# Designing a minibinder for NADH-quinone oxidoreductase subunit C

The target was bacterial NADH-quinone oxidoreductase subunit C, a component of respiratory complex I. The site on it spanned several strands, short stretches of helix and the surrounding loops, with a mix of hydrophobic and charged side chains.

Target sequence: MGTRYLSGLELAHRISQRLPEAVVDANPEWVEVRPDDLVEVCRFLRDDEETDFKFLSCLTAVDRLDHFEVVYHLQSFRLNQLGVLKVKVWDREEPEVPSVTSVWLGADLQEREAYDLMGIRFRGHPDLRRLFLWEGFPGHPLRKDWLAMPGQRMPGLQRFPGEPGEPDTGRG

The starting design was a helical minibinder of 75 residues: DEYEEYKNLPQVKKHVSIKMSVHRKDNKEEGTYSKEQMKFLKILSKTAMIAMDENLSDEEIRKMVQEEYKKLQEQ

Folding the sequences together gives this model.
Amino acid sequence: MGTRYLSGLELAHRISQRLPEAVVDANPEWVEVRPDDLVEVCRFLRDDEETDFKFLSCLTAVDRLDHFEVVYHLQSFRLNQLGVLKVKVWDREEPEVPSVTSVWLGADLQEREAYDLMGIRFRGHPDLRRLFLWEGFPGHPLRKDWLAMPGQRMPGLQRFPGEPGEPDTGRG
Amino acid sequence: DEYEEYKNLPQVKKHVSIKMSVHRKDNKEEGTYSKEQMKFLKILSKTAMIAMDENLSDEEIRKMVQEEYKKLQEQ
């Protein structure tokens, strides 16, 4: 029954044999690759018989304060194994990574989620738009600097754009 | 169970568990999300998986998030 994680060190080794410059860092938990090599790495990990990661179990964007991480949990049902791949994004003003929707169709909504909440753009996504919030919502509410700003509140408690909302007009 | 089809439950639960584990680990290290924000993250993760299975419109997704969030505030 136990699903096995393939070590990030093993992933790094296998990736480096095909793409010698792609790996940035690795440890037992994950492998980090360059954003520019992300799609080719993902395609390799999906198609290679010894990794066979046909399924993207989860795409998670994380705000690390000075950069963003996008973390990909990959699964092979045939081999009963999991792998963890990440990329880092250092530009907080216009963060961007390649879309992996060309590799796994299940990335579609998950990339929209990350775009909506963190403001990370996914280059090549077929229809990148907010998933949970309306298009006029001010900013990206899971960014840690957005949450720290005075007057910000949880999504779903915000007024809709254009909604009348003056608390007191002097009429009593 | 969130959807009628038994065979979809393990994938939904696994997805939510993975995403929350990543955010909980980050929150222990950086400490910036409140308990309420962590609950909201869980609602969002669950809603994304349901929206995928049911092909919900953007408006339906937004309403579902608002309703689930309100339920948690009333507990």

In each round, a script made one or two substitutions in the running best, and the variant was compared with that design. All structures and outcomes here were computed by a predictive model, and none was measured in a lab.

## Round 1: H to F at position 15

The binder's H15, in helix 2, packed against the target's C58 and Q110 and hydrogen-bonded to the backbone of S57. The predicted grip of the F15 variant on the target tightened, and it became the running best.

F15 kept the packing but gave up the hydrogen bond. Elsewhere, the binder's I61 reached the target's L131, while its K14 lost a hydrogen bond to the target's Q75. A larger, nonpolar ring probably suited this spot well enough to outweigh the lost polar contacts.

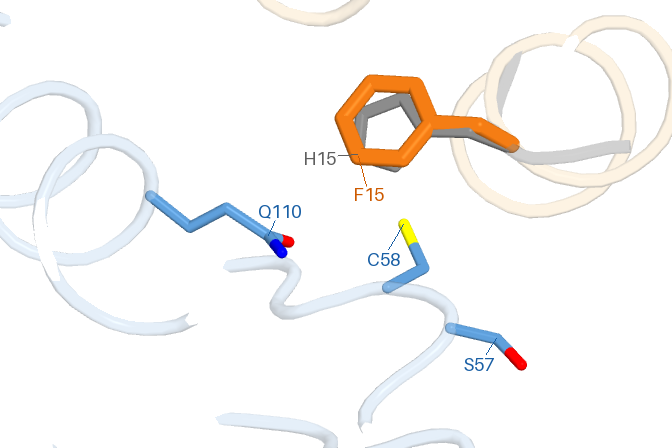
H to F at position 15 beside the target's S57, C58 and Q110, with the old side chain in gray, the new one in orange and target residues in blue. Throughout, dashed lines are the polar contacts of just the one model drawn; the description keeps to bonds found in a majority of the models.

## Round 2: M to F at position 52

M52, in the binder's helix 3, lay against the target's L109 and Q110. Scoring the F52 variant suggested poorer binding, so methionine stayed.

The ring touched L109 but no longer Q110, and the binder shifted on the target. Methionine can bend to follow a surface, and the rigid ring may have fitted only by moving its surroundings.

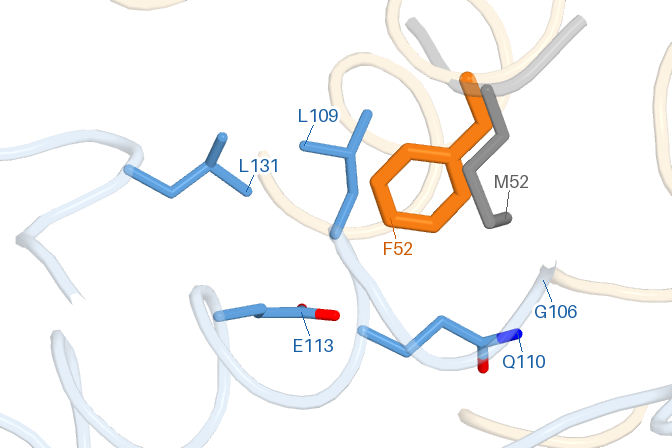
M to F at position 52, with the target's G106, L109, Q110, E113 and L131.

## Round 3: K to V at position 25

K25, in helix 2 of the binder, formed a salt bridge with the target's E29. Putting valine there was predicted to make binding much weaker, and the substitution was dropped.

V25 had no lasting contact with the target, although the binder's F40 picked up the target's P161. Losing the charge pair was a likely cause, and valine's poor fit to helices may have added to the cost.

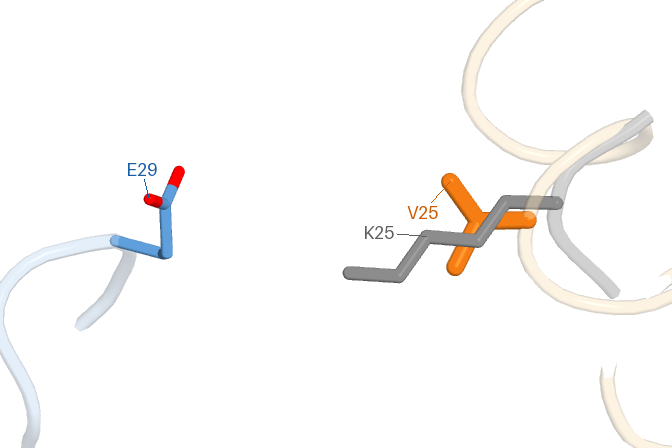
K to V at position 25, with the target's E29.

## Round 4: M to Q at position 52

This round returned to the binder's M52 and its contacts with the target's L109 and Q110. With glutamine, the modelled grip loosened sharply, and methionine was again retained.

Q52 made no consistent contact, and the binder moved. Glutamine is about as long and flexible as methionine, but its polar tip is a poor partner for leucine. Together with round 2, this suggested that the position needed both flexibility and hydrophobicity.

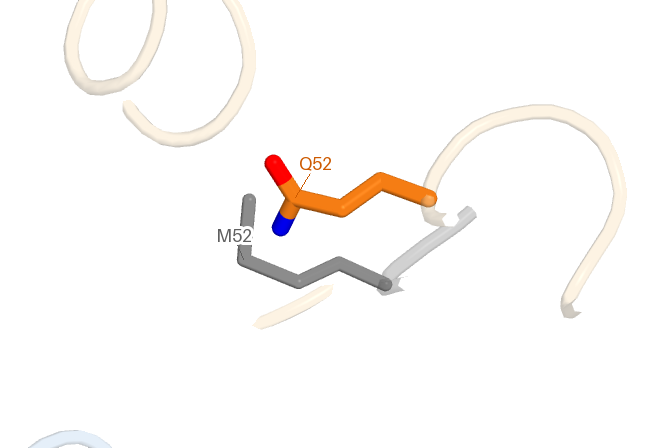
M to Q at position 52, with the old binder overlaid on the new pose.

## Round 5: E to I at position 36

The binder's E36, in helix 3, had no regular partner on the target. The prediction for I36 pointed to poorer binding, so the running best stood.

Isoleucine did find a contact, against the target's P161, which left the result unexplained by the contacts. One possibility was that a largely exposed position was better served by a charged, helix-friendly residue.

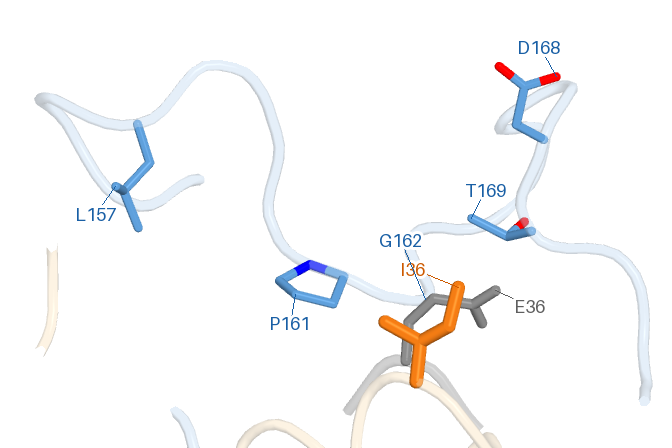
E to I at position 36, with the target's L157, P161, G162, D168 and T169.

## Round 6: K to V at position 19 and I to V at position 61

K19, in the binder's helix 2, packed on the target's C58, hydrogen-bonded to the backbone of L59 and formed a salt bridge with E113. The binder's I61, in helix 4, rested on the target's L131 and F132. Adding both valines was expected to make binding far weaker, and neither was kept.

The model could not place this variant with confidence. Valine lacks lysine's reach and charge and is a carbon smaller than isoleucine, so either substitution, or both, could have been responsible.

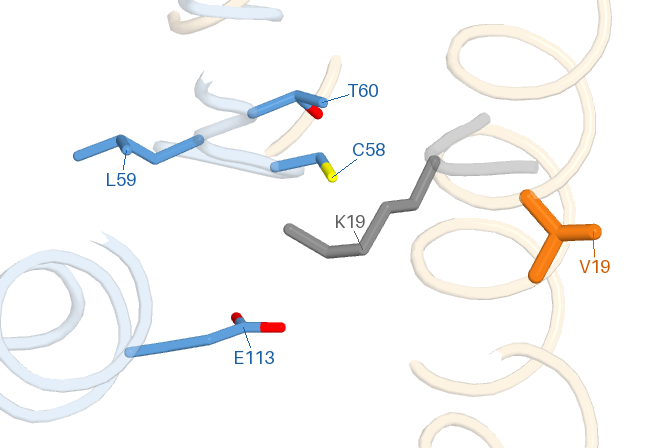
K to V at position 19, overlaid on the earlier design's pose, with the target's C58, L59, T60 and E113.

## Round 7: E to R at position 30

E30, in the binder's helix 2, made a salt bridge with the target's R64. With the charge reversed, the predicted grip neither tightened nor loosened appreciably, and glutamate stayed.

R30 packed against R64 and hydrogen-bonded to its backbone, while the binder's H23 gained a hydrogen bond to the backbone of the target's A61. These gains may have offset the cost of bringing like charges together. The original salt bridge appeared to be replaceable.

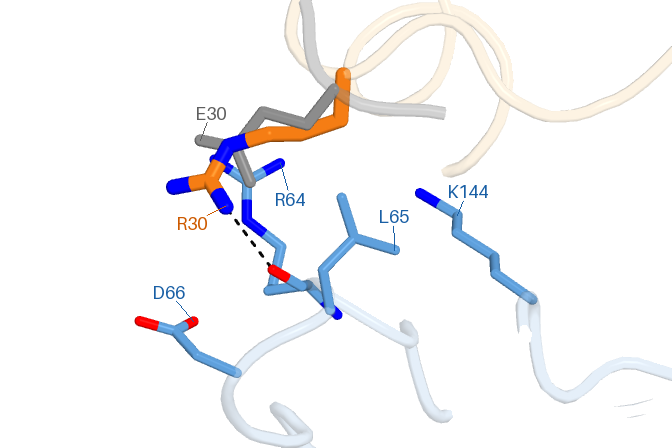
E to R at position 30, with the target's R64, L65, D66 and K144.

## Round 8: K to E at position 35 and Q to F at position 37

Both positions lay in the binder's helix 3. K35 had no persistent target contact, while Q37 touched the target's M154. Scoring the pair suggested better binding, and both substitutions entered the running best.

E35 also stayed clear of the target, but F37 packed against L142, L147 and M154. The binder's H23 and L41 gained contact with the target's L142, and its E30 with the target's K144. An aromatic ring among hydrophobic side chains was a plausible explanation, though neither substitution was tested alone.

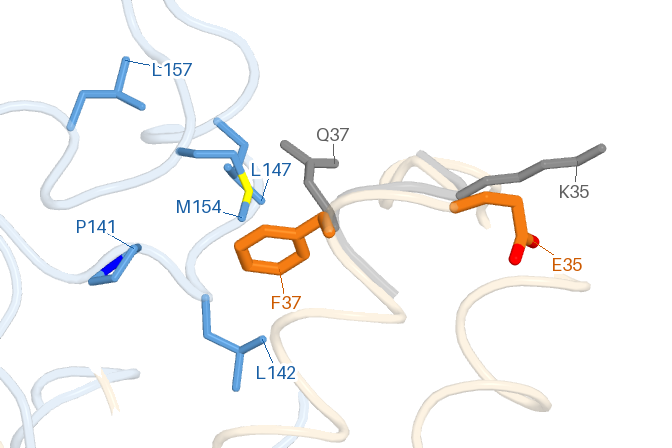
Q to F at position 37 and K to E at position 35, with the target's P141, L142, L147, M154 and L157.

## Round 9: L to P at position 44 and R to W at position 62

The binder's L44, in helix 3, sat against the target's L117 and F132. Its R62, in helix 4, also packed on F132 and hydrogen-bonded to the backbone of the target's R130. Together, the substitutions were predicted to make binding much weaker, and both were discarded.

No reliable pose emerged. Proline tends to break helices, and tryptophan is bulky and cannot easily reproduce arginine's hydrogen bonding. Their separate effects could not be told apart.

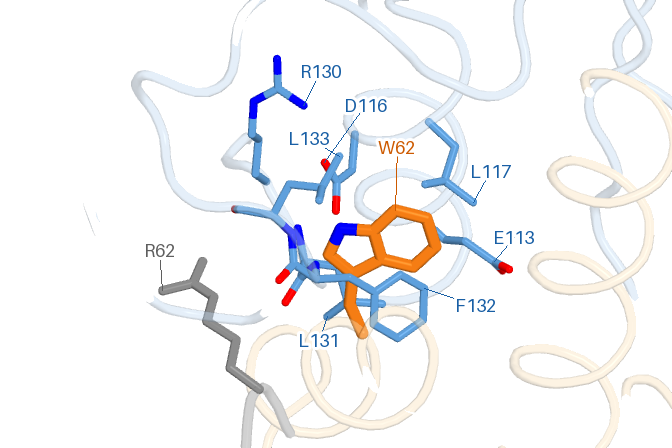
R to W at position 62, overlaid on the earlier design's pose, with the target's E113, D116, L117, R130, L131, F132 and L133.

## Round 10: D to L at position 58

D58, in the binder's helix 4, formed salt bridges with the target's R112 and R129. The computed grip of the L58 variant loosened greatly, so aspartate remained.

This substitution alone left the binder's placement uncertain. Leucine offered the arginines no countercharge, which suggested that the aspartate had been anchoring this part of the interface.

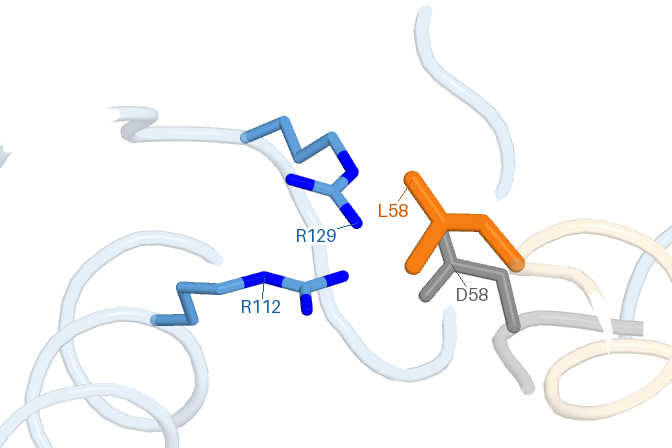
D to L at position 58, overlaid on the earlier design's pose, with the target's R112 and R129.

## Round 11: V to I at position 65

The binder's V65, in helix 4, touched the target's F132 and F160. The model suggested poorer binding with isoleucine, and valine was kept.

Despite being larger, I65 contacted only F132. The binder's R62 gained a hydrogen bond to the backbone of that residue, but its H23 lost touch with the target's L142. The extra carbon may have nudged a close fit out of alignment.

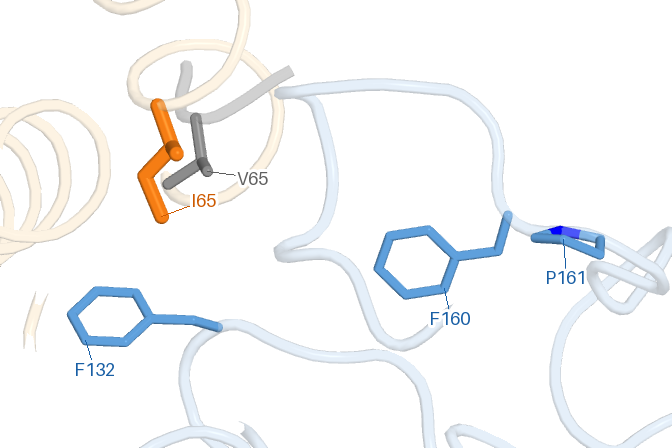
V to I at position 65, with the target's F132, F160 and P161.

## Round 12: Y to W at position 33 and L to M at position 44

Y33, in the loop between the binder's helices 2 and 3, packed on the target's L142, K144 and L147 and hydrogen-bonded to the backbone of L142. The binder's L44 lay against the target's L117 and F132. Adding the pair was expected to weaken binding greatly, and neither went forward.

Both new residues kept the old packing partners, but W33 lacked the hydrogen bond. The binder's T32 lost the target's K144, its M52 traded the target's Q110 for G106, and its K19 gained the target's T60. Losing tyrosine's hydroxyl may have mattered, but the contacts did not fully explain so large a drop, and M44 could have contributed.

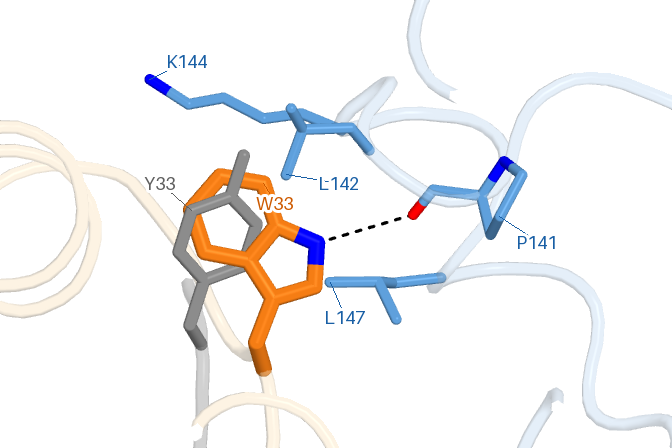
Y to W at position 33, with the target's P141, L142, K144 and L147.

## Round 13: I to V at position 18 and Y to A at position 33

I18, in the binder's helix 2, packed on the target's C58 and H73. The binder's Y33 had its hydrogen bond to the target's L142 and its packing against L142, K144 and L147. The predicted grip of this variant loosened drastically, leaving the running best unchanged.

The model found no convincing placement. Both substitutions trimmed interface side chains, with alanine removing an entire ring and its hydroxyl. That fitted an important role for Y33 without isolating it.

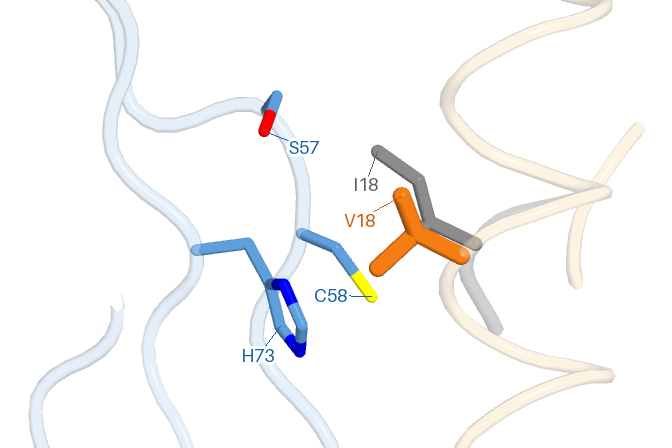
I to V at position 18, overlaid on the earlier design's pose, with the target's S57, C58 and H73.

## Round 14: E to Y at position 30

In the running best, the binder's E30 now lay against the target's L65 and K144. Scoring the Y30 variant suggested better binding, and it became the running best.

Y30 kept those contacts, packed on the target's R64 and hydrogen-bonded to its backbone, although the binder's E29 lost its salt bridge with R64. Arginine had made similar contacts with R64 in round 7. Tyrosine probably did better because it offered a broad packing surface without a repelling charge.

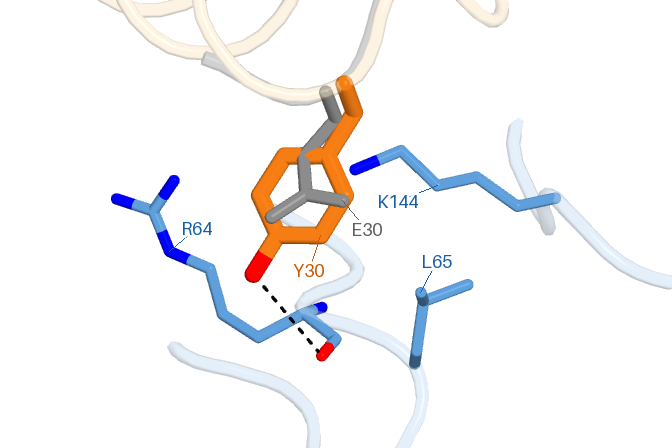
E to Y at position 30, with the target's R64, L65 and K144.

## Round 15: M to K at position 49

M49, in the binder's helix 3, had no sustained contact with the target. Introducing lysine was predicted to make binding far weaker, so methionine stayed.

The variant had no dependable pose, which lost target contacts could not explain. M49 may have supported the binder's own fold in a way that a charged residue could not.

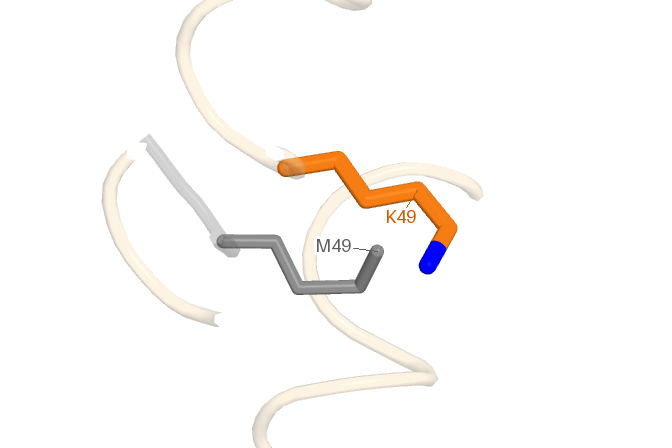
M to K at position 49, overlaid on the earlier design's pose.

## The final design

The best design overall came from round 14. It carried H to F at position 15, E to Y at position 30, K to E at position 35 and Q to F at position 37. It was predicted to bind far better than the starting design, with a confidently modelled interface.

Final sequence: DEYEEYKNLPQVKKFVSIKMSVHRKDNKEYGTYSEEFMKFLKILSKTAMIAMDENLSDEEIRKMVQEEYKKLQEQ

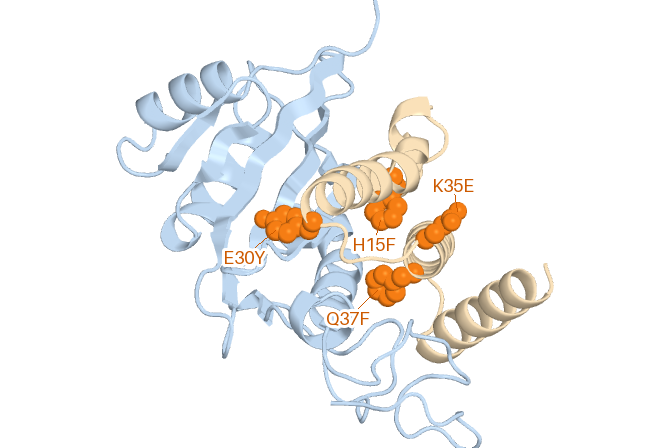
The final complex, with the target in pale blue, the binder in pale orange and the side chains that differ from the start as orange spheres.

## What this target wants from a binder

The predictions favored aromatic rings at particular binder positions: F15 against the target's C58 and Q110, and Y30 against its R64, L65 and K144. F37, which arrived together with E35, covered the hydrophobic patch around the target's L142, L147 and M154. The adjacent part of the interface was favored as it was, with a flexible, nonpolar M52 on the target's L109 and a compact V65 on its F132.

They also favored keeping the binder's acidic D58 facing the target's R112 and R129, and its basic K25 facing the target's E29. The binder's I18, K19, Y33, L44, I61 and R62 all held interface contacts and looked worth preserving, although they were only changed in pairs.

The substitutions to avoid, by these predictions, were hydrophobic replacements for D58 or K25, a polar or rigid residue at position 52, extra bulk at 65, isoleucine at 36 and lysine at 49. A new contact did not guarantee better predicted binding, and a residue that never touched the target was not necessarily free to change.